# A nanobody at the surface of a nucleotidyltransferase domain

The starting design is a nanobody that lies across helices, strands and loops of a nucleotidyltransferase domain-containing protein from Methanomicrobiales. Nothing here is measured in a lab: the structures and the outcomes are all computed predictions.

Target sequence: MDEIRAFASVVRARFRIDRIILFGSVASGTLHEGSDIDLIVVGDFSGRFHQRIAALLDLTDLPVEPLCYTPEEFRHLLDEQNTFILSALSEGIDL

Starting nanobody: QVQLQESGGGLVQAGGSLRLSCAASGGIHSMYIAAWFRQAPGKAREFAAGIETREGLKDYEDSVKGRFTISRDNAKNTMYLQMNSLKPEDTAVYYCAAFGFRGASRKGFSGRVDYWGKGTQVTVSS

Computed backbone of the complex, before any changes:
Amino acid sequence: MDEIRAFASVVRARFRIDRIILFGSVASGTLHEGSDIDLIVVGDFSGRFHQRIAALLDLTDLPVEPLCYTPEEFRHLLDEQNTFILSALSEGIDL
Amino acid sequence: QVQLQESGGGLVQAGGSLRLSCAASGGIHSMYIAAWFRQAPGKAREFAAGIETREGLKDYEDSVKGRFTISRDNAKNTMYLQMNSLKPEDTAVYYCAAFGFRGASRKGFSGRVDYWGKGTQVTVSS
Repeated sequence: MDEIRAFASVVRARFRIDRIILFGSVASGTLHEGSDIDLIVVGDFSGRFHQRIAALLDLTDLPVEPLCYTPEEFRHLLDEQNTFILSALSEGIDL
Repeated sequence: QVQLQESGGGLVQAGGSLRLSCAASGGIHSMYIAAWFRQAPGKAREFAAGIETREGLKDYEDSVKGRFTISRDNAKNTMYLQMNSLKPEDTAVYYCAAFGFRGASRKGFSGRVDYWGKGTQVTVSS
């Protein structure tokens, strides 16, 4: 957990970030060896989806799997009541 | 291991349409992004269209926007590229690609494709 919060601080230092949400097995405590760190990161990203992911992975050696959305994209997902996003928010931890 | 298989390529006259399919098997549950890339003769392979698999957000290269539509059928583990209003400049080998698989080596991941299909030829004649 401390390393994940440290990464979140690094991300906030590099990008204009609204939210970082830890979800999935690490957040729920169903951790197993080889588990990835599932994150939703909402911020002022530009570029294509895979470019946003690459930018975050360059900041750490942690096994993170970030989904990077702009605030407008994230708001749209919430407005549509996207079941994946709602599930991640219900189980997730704001960092 | 993930395997990607393209189909639907062929020869078509300018202004015509084709629908490409990409069937995926093995380990697909951990894909973040599925995409189509294309490579014209003598040129680098370039991004054409992508879809975020958990959410369904879509992204397109400017030259194909409005003409190409990416979609996914999760029940069939199949991604599609509907190509309309085809131009001779669209002639290329089209590759199905996947990013961000869980369990893949992190050393090679930097927003680059983790898995490639074999490619399917699309030829647009004038």

Residues are numbered sequentially along each chain, not by an antibody scheme. Of the binder's three loops, CDR1 sets Ile33 against target Phe49, His50 and Ile53. CDR2 stretches from target Arg48 across to Tyr69 and Asn82, while CDR3 meets the helix carrying target His50 and Leu57, along with acidic residues including Glu65. Each design alters the current lead, the best design so far, and is compared with it.

## CDR3 along the target helix

Q: Binder Phe109, in CDR3, rests on target Ile53 and Leu57. What's the verdict on p.Phe109Arg?

A: Favourable: predicted binding improves, and this becomes the current lead. Arg109 only grazes target Asp61, but binder Phe101 now packs on target Ile53 and Glu65, and binder Glu55 on target Tyr69. The benefit may come from the loops settling differently, since the arginine itself touches so little.

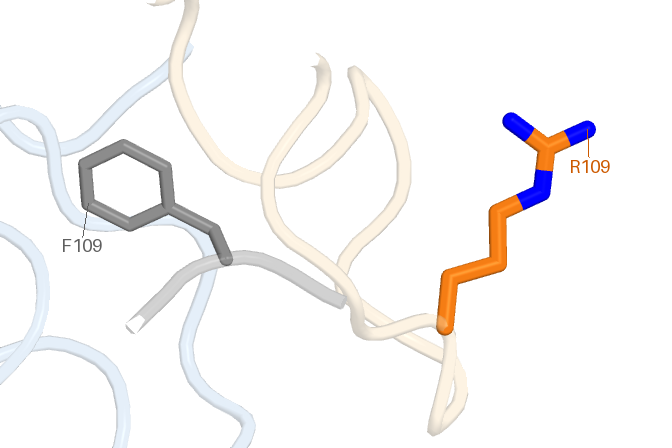
The p.Phe109Arg site, with the old binder laid onto the new pose, the old side chain gray and the new one orange; target residues, blue in these close-ups, are too distant to be drawn here. Dashes in these pictures mark polar contacts in a single prediction; the discussion ignores those that don't recur across predictions.

Q: In CDR3, Phe101 now lies against target Ile53, Glu65 and Pro66. Is the p.Phe101Leu variant a stronger or weaker binder than the current lead?

A: Weaker, in the prediction. Leucine just brushes target Glu65. Binder Arg54 gains a salt bridge to target Asp38, but that apparently cannot make up for the lost packing in this setting.

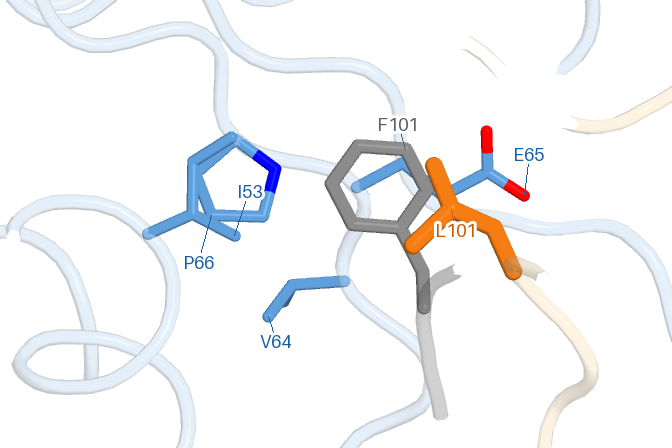
The p.Phe101Leu change beside target Ile53, Val64, Glu65 and Pro66.

## From target Arg48 to Glu65

Q: CDR2's Asp59 forms a salt bridge with target Arg48 and packs against it and Phe49. Does p.Asp59Asn compromise binding?

A: Yes, predicted binding suffers badly. The binder can no longer be placed with confidence. Asparagine keeps roughly the same shape without the negative charge, which suggests that charge pairing with the arginine matters.

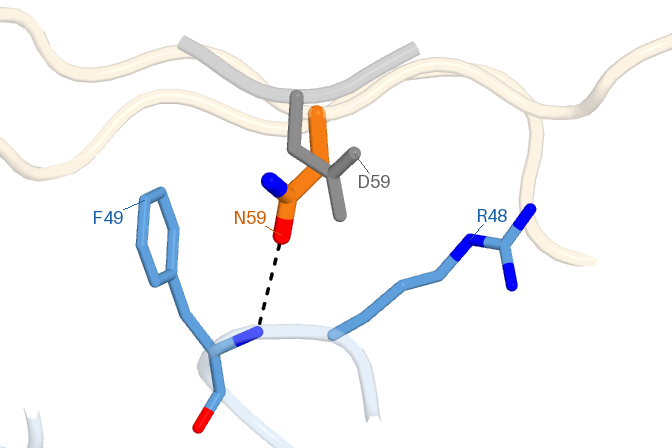
The p.Asp59Asn change near target Arg48 and Phe49.

Q: Back at binder Phe101, which touches target Ile53, Glu65 and Pro66, could p.Phe101Tyr give a tighter hold?

A: No, the modelled hold is looser. The pose is too uncertain to read contacts from. Tyrosine adds only a hydroxyl, so perhaps the ring's tip has no room or partner for a polar group.

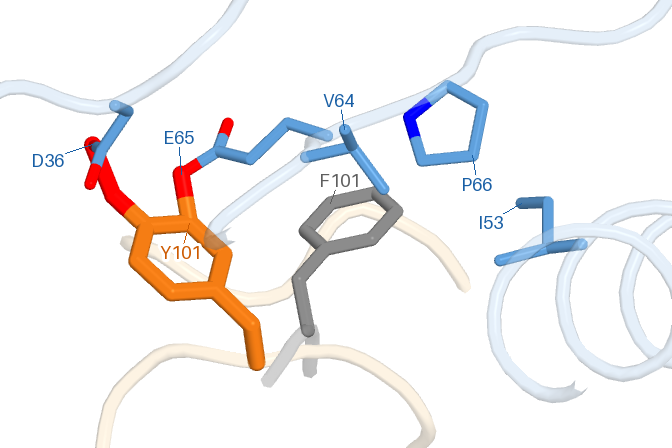
The p.Phe101Tyr change with target Asp36, Ile53, Glu65 and Pro66.

Q: Phe99, in CDR3, leans on target His50. Does p.Phe99Thr leave affinity intact?

A: No, predicted affinity drops, and no reliable pose emerges. A short, polar threonine probably cannot replace the broad surface that phenylalanine offers the histidine ring.

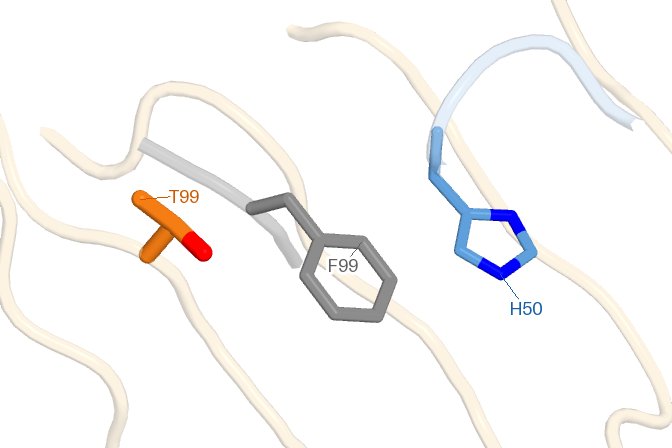
The p.Phe99Thr change next to target His50.

## CDR2 around target Phe49 and Tyr69

Q: Glu52, in CDR2, sits against target Phe49. Would p.Glu52Met hurt how the binder sticks?

A: No, it is predicted to help a great deal, and this design takes over as the current lead. Methionine packs on both target Phe49 and Leu67, and binder Glu55 gains a backbone hydrogen bond to target Asn82, though a few packing contacts elsewhere fade. Burying a charge among greasy side chains is costly, so a flexible, nonpolar residue likely suits this spot much better.

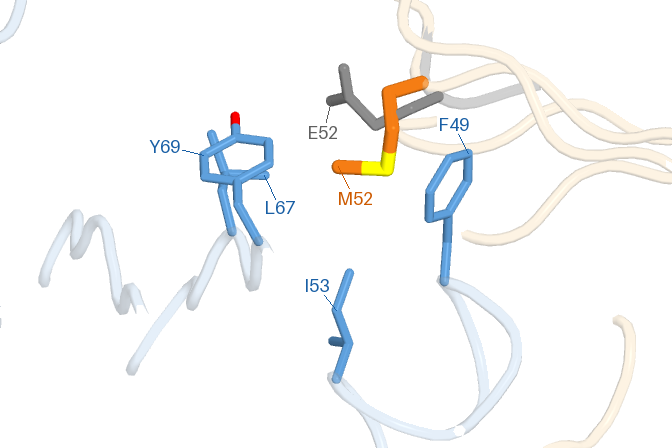
The p.Glu52Met change among target Phe49, Ile53, Leu67 and Tyr69.

Q: Binder Asp59 still pairs with target Arg48 and touches Phe49. What's the verdict on p.Asp59His?

A: Unfavourable, with much weaker predicted binding. Histidine packs on both residues and hydrogen-bonds to target Glu73, but the salt bridge is gone. As with asparagine, the missing negative charge is the likely cause.

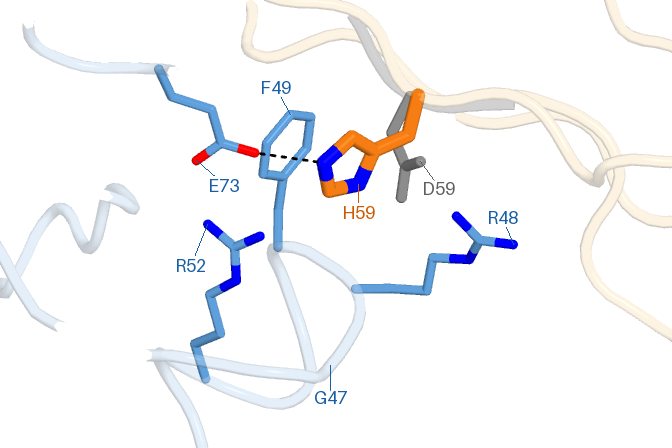
The p.Asp59His change with target Arg48, Phe49, Arg52 and Glu73.

Q: CDR2's Glu55 hydrogen-bonds to target Tyr69, makes a backbone hydrogen bond with Asn82, and packs on Tyr69 and Leu77. Is p.Glu55Ile stronger or weaker than the current lead?

A: Far weaker, by prediction, with no trustworthy pose to inspect. Isoleucine's side chain cannot hydrogen-bond to the tyrosine, and its branched bulk may also sit awkwardly in the loop.

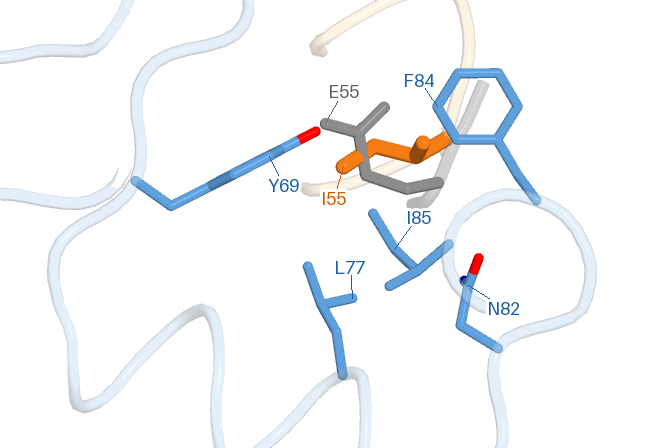
The p.Glu55Ile change near target Tyr69, Leu77, Asn82 and Phe84.

Q: Binder Met52 packs on target Phe49 and Leu67, and binder Phe101 on target Ile53, Glu65, Pro66 and Leu67. Does p.Met52Phe/p.Phe101Thr compromise binding?

A: Yes, and the predicted loss is large. Phe52 keeps methionine's partners and adds target Tyr69, while Thr101 scarcely reaches target Glu65. Lost packing at 101 or a rigid ring at 52 could be responsible, and the pair cannot be separated here.

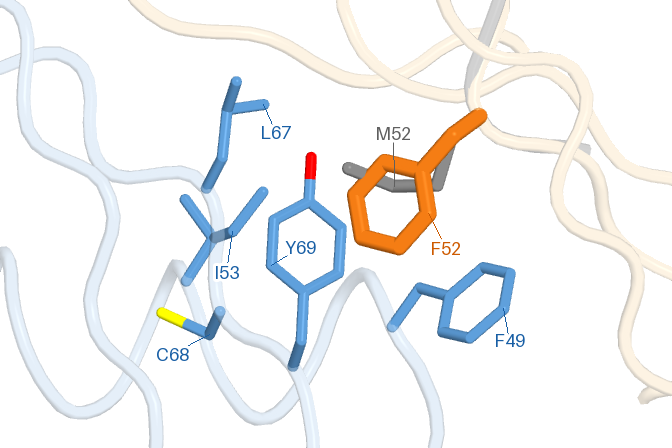
The p.Met52Phe change with target Phe49, Ile53, Leu67 and Tyr69.

## CDR1 and CDR3

Q: Ile33, in CDR1, nestles against target Phe49, His50 and Ile53. Could p.Ile33Arg tighten the hold?

A: No, the computed hold is much looser. Arginine forms a salt bridge with target Glu65, the pose shifts, and binder Phe101 comes away from target Ile53, Glu65 and Pro66. The new charge pair seems a poor trade for the packing lost at two positions.

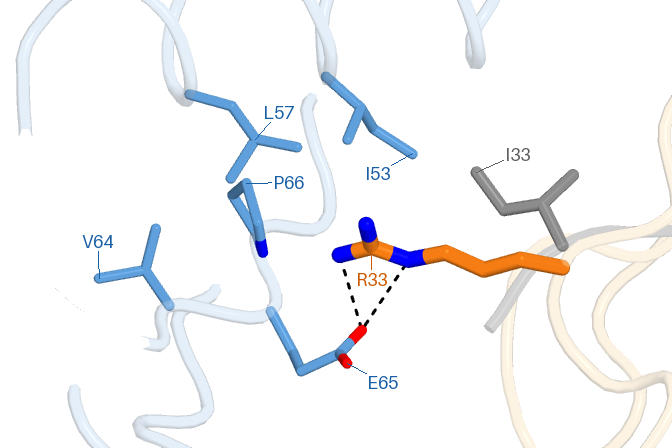
The p.Ile33Arg change near target Ile53, Leu57, Glu65 and Pro66, with the old binder laid onto the new pose.

Q: CDR3's Gly108 has no lasting contact with the target. Does p.Gly108Asn leave affinity intact?

A: Yes, predicted affinity is about the same, and the current lead stays. Asparagine finds no steady partner either, which probably explains the lack of effect.

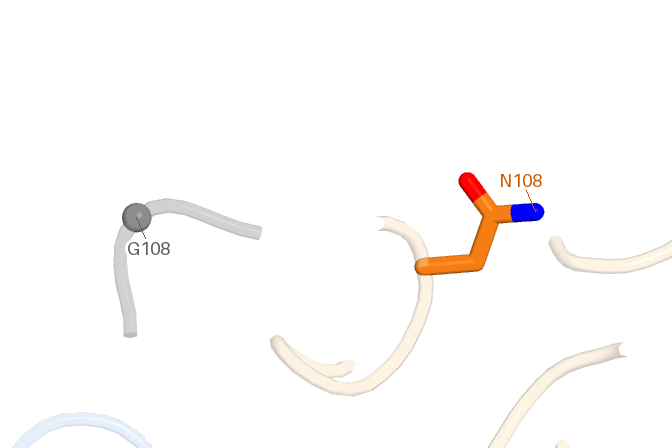
The p.Gly108Asn site, with the old binder laid onto the new pose and no target residue near enough to draw.

Q: Binder Ile33 touches target Phe49, His50 and Ile53, while binder Phe101 spans target Ile53 and Glu65 through Leu67. Would p.Ile33Trp/p.Phe101Leu hurt binding?

A: Yes, it is predicted to hurt. Trp33 keeps target Phe49 and His50, and Leu101 keeps only Glu65, so neither covers Ile53. Leucine at 101 was already unfavourable alone in an earlier lead, leaving tryptophan's share unclear.

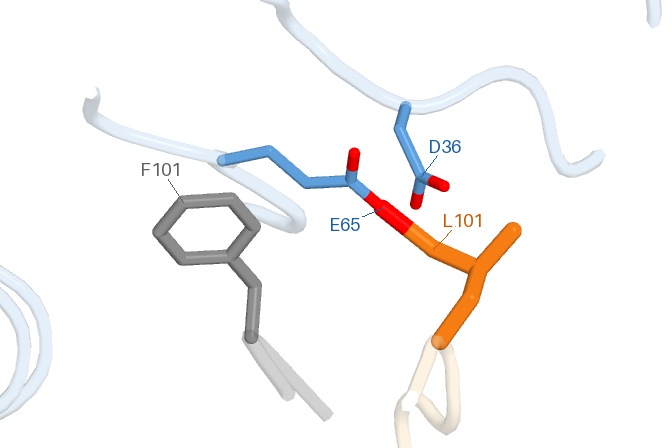
The p.Phe101Leu change near target Asp36 and Glu65, with the old binder laid onto the new pose.

## CDR2 beside target Tyr69, with changes in CDR3

Q: The binder's Leu57, in CDR2, packs on target Phe49, Tyr69 and Glu73, and Ser110, in CDR3, skims target Ala54. What's the verdict on p.Leu57Phe/p.Ser110Thr?

A: Strongly unfavourable for predicted binding. Phe57 keeps the same partners, Thr110 has no steady contact, and binder Glu55 loses its packing on target Leu77. The larger ring may crowd this corner, though neither change is tested alone.

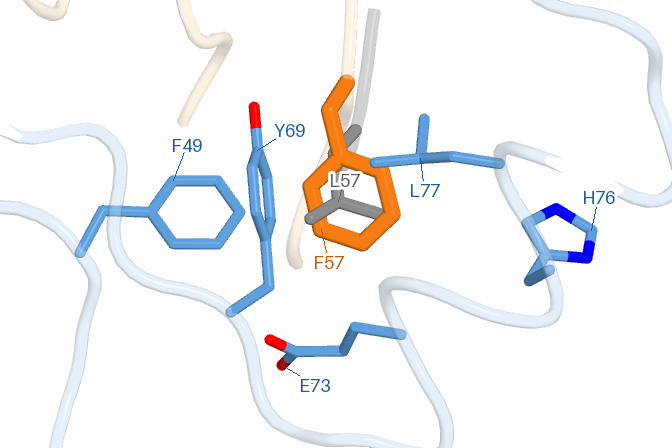
The p.Leu57Phe change among target Phe49, Tyr69, Glu73 and Leu77.

Q: Binder Glu55 hydrogen-bonds with target Tyr69 and Asn82 and touches Leu77, and binder Phe101 covers target Ile53 and Glu65 through Leu67. Is p.Glu55Asp/p.Phe101Leu stronger or weaker than the current lead?

A: Much weaker, as modelled. Asp55 retains glutamate's contacts, while Leu101 holds target Ile53 and Glu65 but lets go of Pro66 and Leu67. That lost packing may contribute, but the contacts do not explain so large a drop.

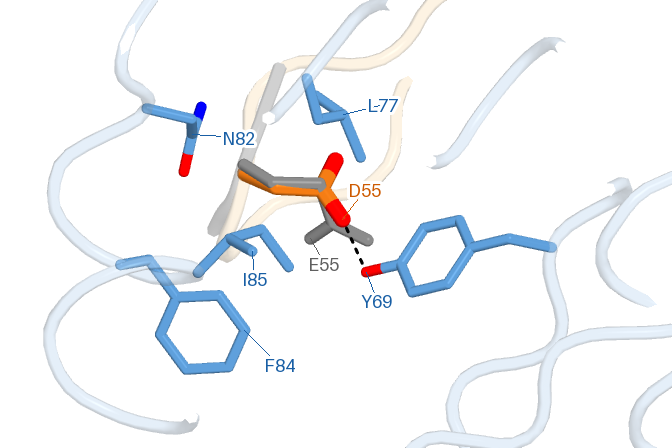
The p.Glu55Asp change with target Tyr69, Leu77, Asn82 and Phe84.

Q: Again starting from binder Glu55 at target Tyr69, Leu77 and Asn82, and binder Phe101 at target Ile53 and Glu65 through Leu67, does p.Glu55Ser/p.Phe101Ile compromise binding?

A: No, it is a predicted improvement, and both changes enter the current lead. Ser55 preserves the hydrogen bonds and packing, while Ile101 only just meets target Glu65. Binder Phe37, Arg54 and Asp59 gain packing on target His50, Leu67 and Arg48, respectively.

Serine may help by bonding to the tyrosine without bringing a charge near target Leu77, but neither change can be credited alone. Evidently, broad contact at 101 is dispensable in this combination.

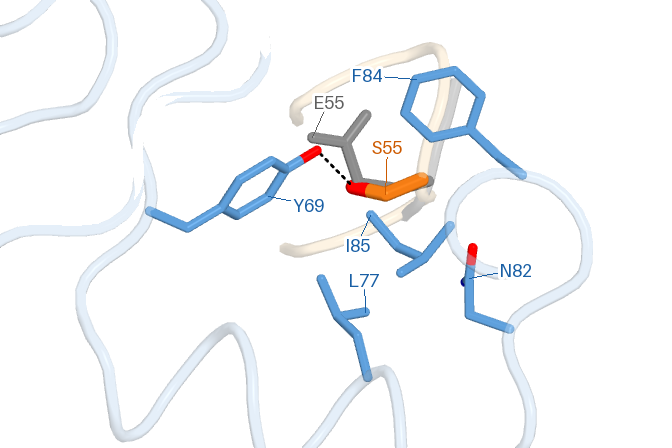
The p.Glu55Ser change beside target Tyr69, Leu77, Asn82 and Phe84.

## Across the three loops

Q: Binder Ile33 still sits on target Phe49, His50 and Ile53. Could p.Ile33Leu give a tighter hold?

A: No, the predicted hold stays similar, so isoleucine remains. The pose shifts, with Leu33 keeping target Phe49 and His50 while binder Tyr32 leaves target Glu65 for Ile53. The neighbour seems to cover what leucine gives up.

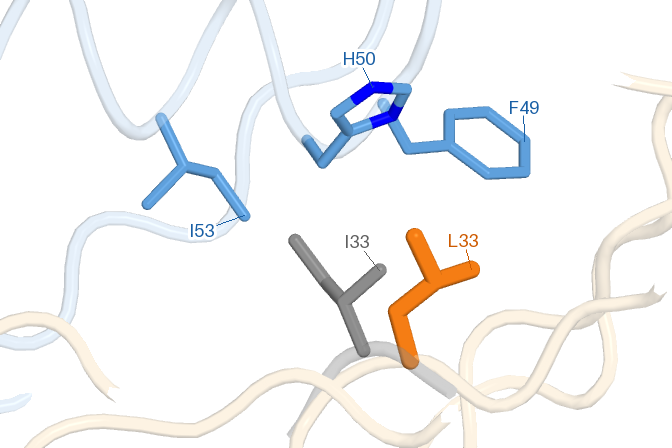
The p.Ile33Leu change against target Phe49, His50 and Ile53.

Q: Binder Ser55 hydrogen-bonds with target Tyr69 and Asn82 and packs on Leu77, and CDR3's Arg102 rests on target Pro63. Does p.Ser55Val/p.Arg102Lys leave affinity intact?

A: No, computed affinity falls. Val55 packs on target Tyr69, Leu77, Asn82, Phe84 and Ile85 but makes neither hydrogen bond, and Lys102 lies against target Glu65. Together with the isoleucine result at 55, this suggests that nonpolar packing cannot replace those bonds, although the lysine may share the blame.

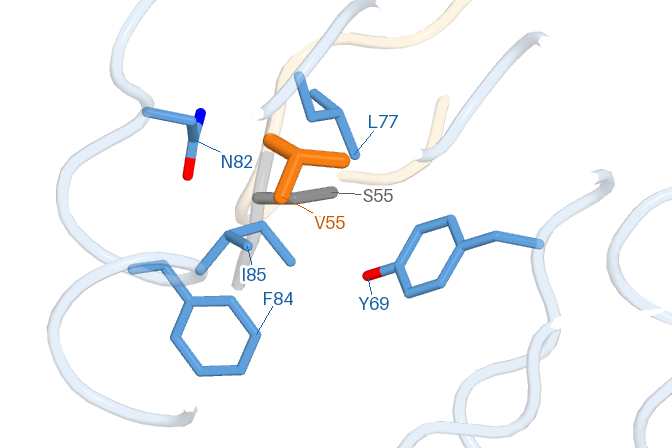
The p.Ser55Val change among target Tyr69, Leu77, Asn82, Phe84 and Ile85.

Q: Binder Leu57 lies against target Phe49, Tyr69 and Glu73. Would p.Leu57Glu hurt how the binder sticks?

A: Yes, it is predicted to hurt badly. Glutamate still touches target Phe49 and Glu73 but loses Tyr69. Its negative charge now sits close to that of Glu73, so repulsion probably compounds the loss of nonpolar packing.

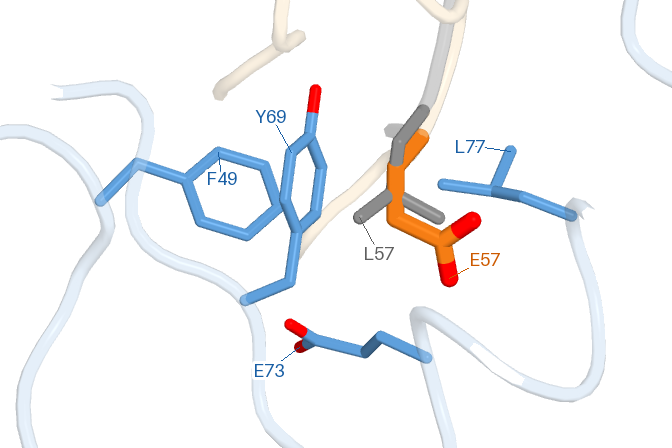
The p.Leu57Glu change with target Phe49, Tyr69, Glu73 and Leu77.

Q: CDR2's Lys58 lightly touches target Phe49, and CDR3's Gly111 grazes target Leu57. What's the verdict on p.Lys58Arg/p.Gly111Arg?

A: Neutral. Predicted binding is essentially unchanged, and neither change is kept. Arg58 is as marginal a contact as the lysine, and Arg111 has no steady partner, so both appear peripheral.

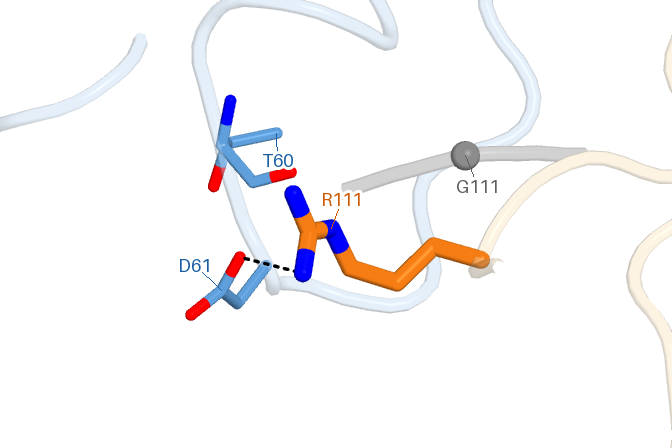
The p.Gly111Arg change near target Thr60 and Asp61.

## What this target wants

The best design overall carries p.Glu52Met/p.Glu55Ser/p.Phe101Ile/p.Phe109Arg. It has a confidently modelled interface and far better predicted binding than the start.

Final nanobody: QVQLQESGGGLVQAGGSLRLSCAASGGIHSMYIAAWFRQAPGKAREFAAGIMTRSGLKDYEDSVKGRFTISRDNAKNTMYLQMNSLKPEDTAVYYCAAFGIRGASRKGRSGRVDYWGKGTQVTVSS

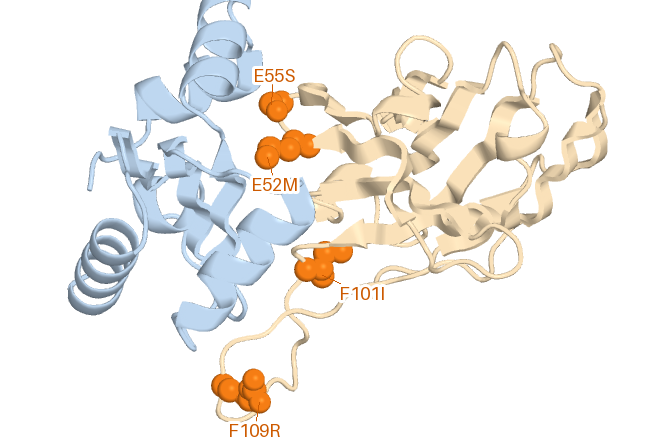
The whole final complex, with the target pale blue, the binder pale orange and side chains that differ from the start as orange spheres.

The predictions favor nonpolar cover for the surface around target Phe49 and His50. On the binder, that means methionine at 52, leucine at 57, isoleucine or leucine at 33, and phenylalanine at 99. They also favor two polar anchors: Asp59, whose negative charge pairs with target Arg48, and a residue at 55 that hydrogen-bonds to target Tyr69. Serine serves there in the best design, though the aspartate design shows that keeping the bond is no guarantee.

CDR3 depends more on context. Arginine is preferred to phenylalanine at binder position 109 despite little direct contact, and isoleucine at 101 is supported only alongside Ser55. Binder positions 58, 108 and 111 tolerate the changes tried.

The predictions argue against placing charge in the nonpolar contacts at binder positions 33, 52 and 57, especially an acid beside target Glu73. They also disfavor removing the charge at 59, shrinking Phe99 to threonine, putting leucine or tyrosine at 101, and trading the hydrogen bonds at 55 for branched, greasy bulk.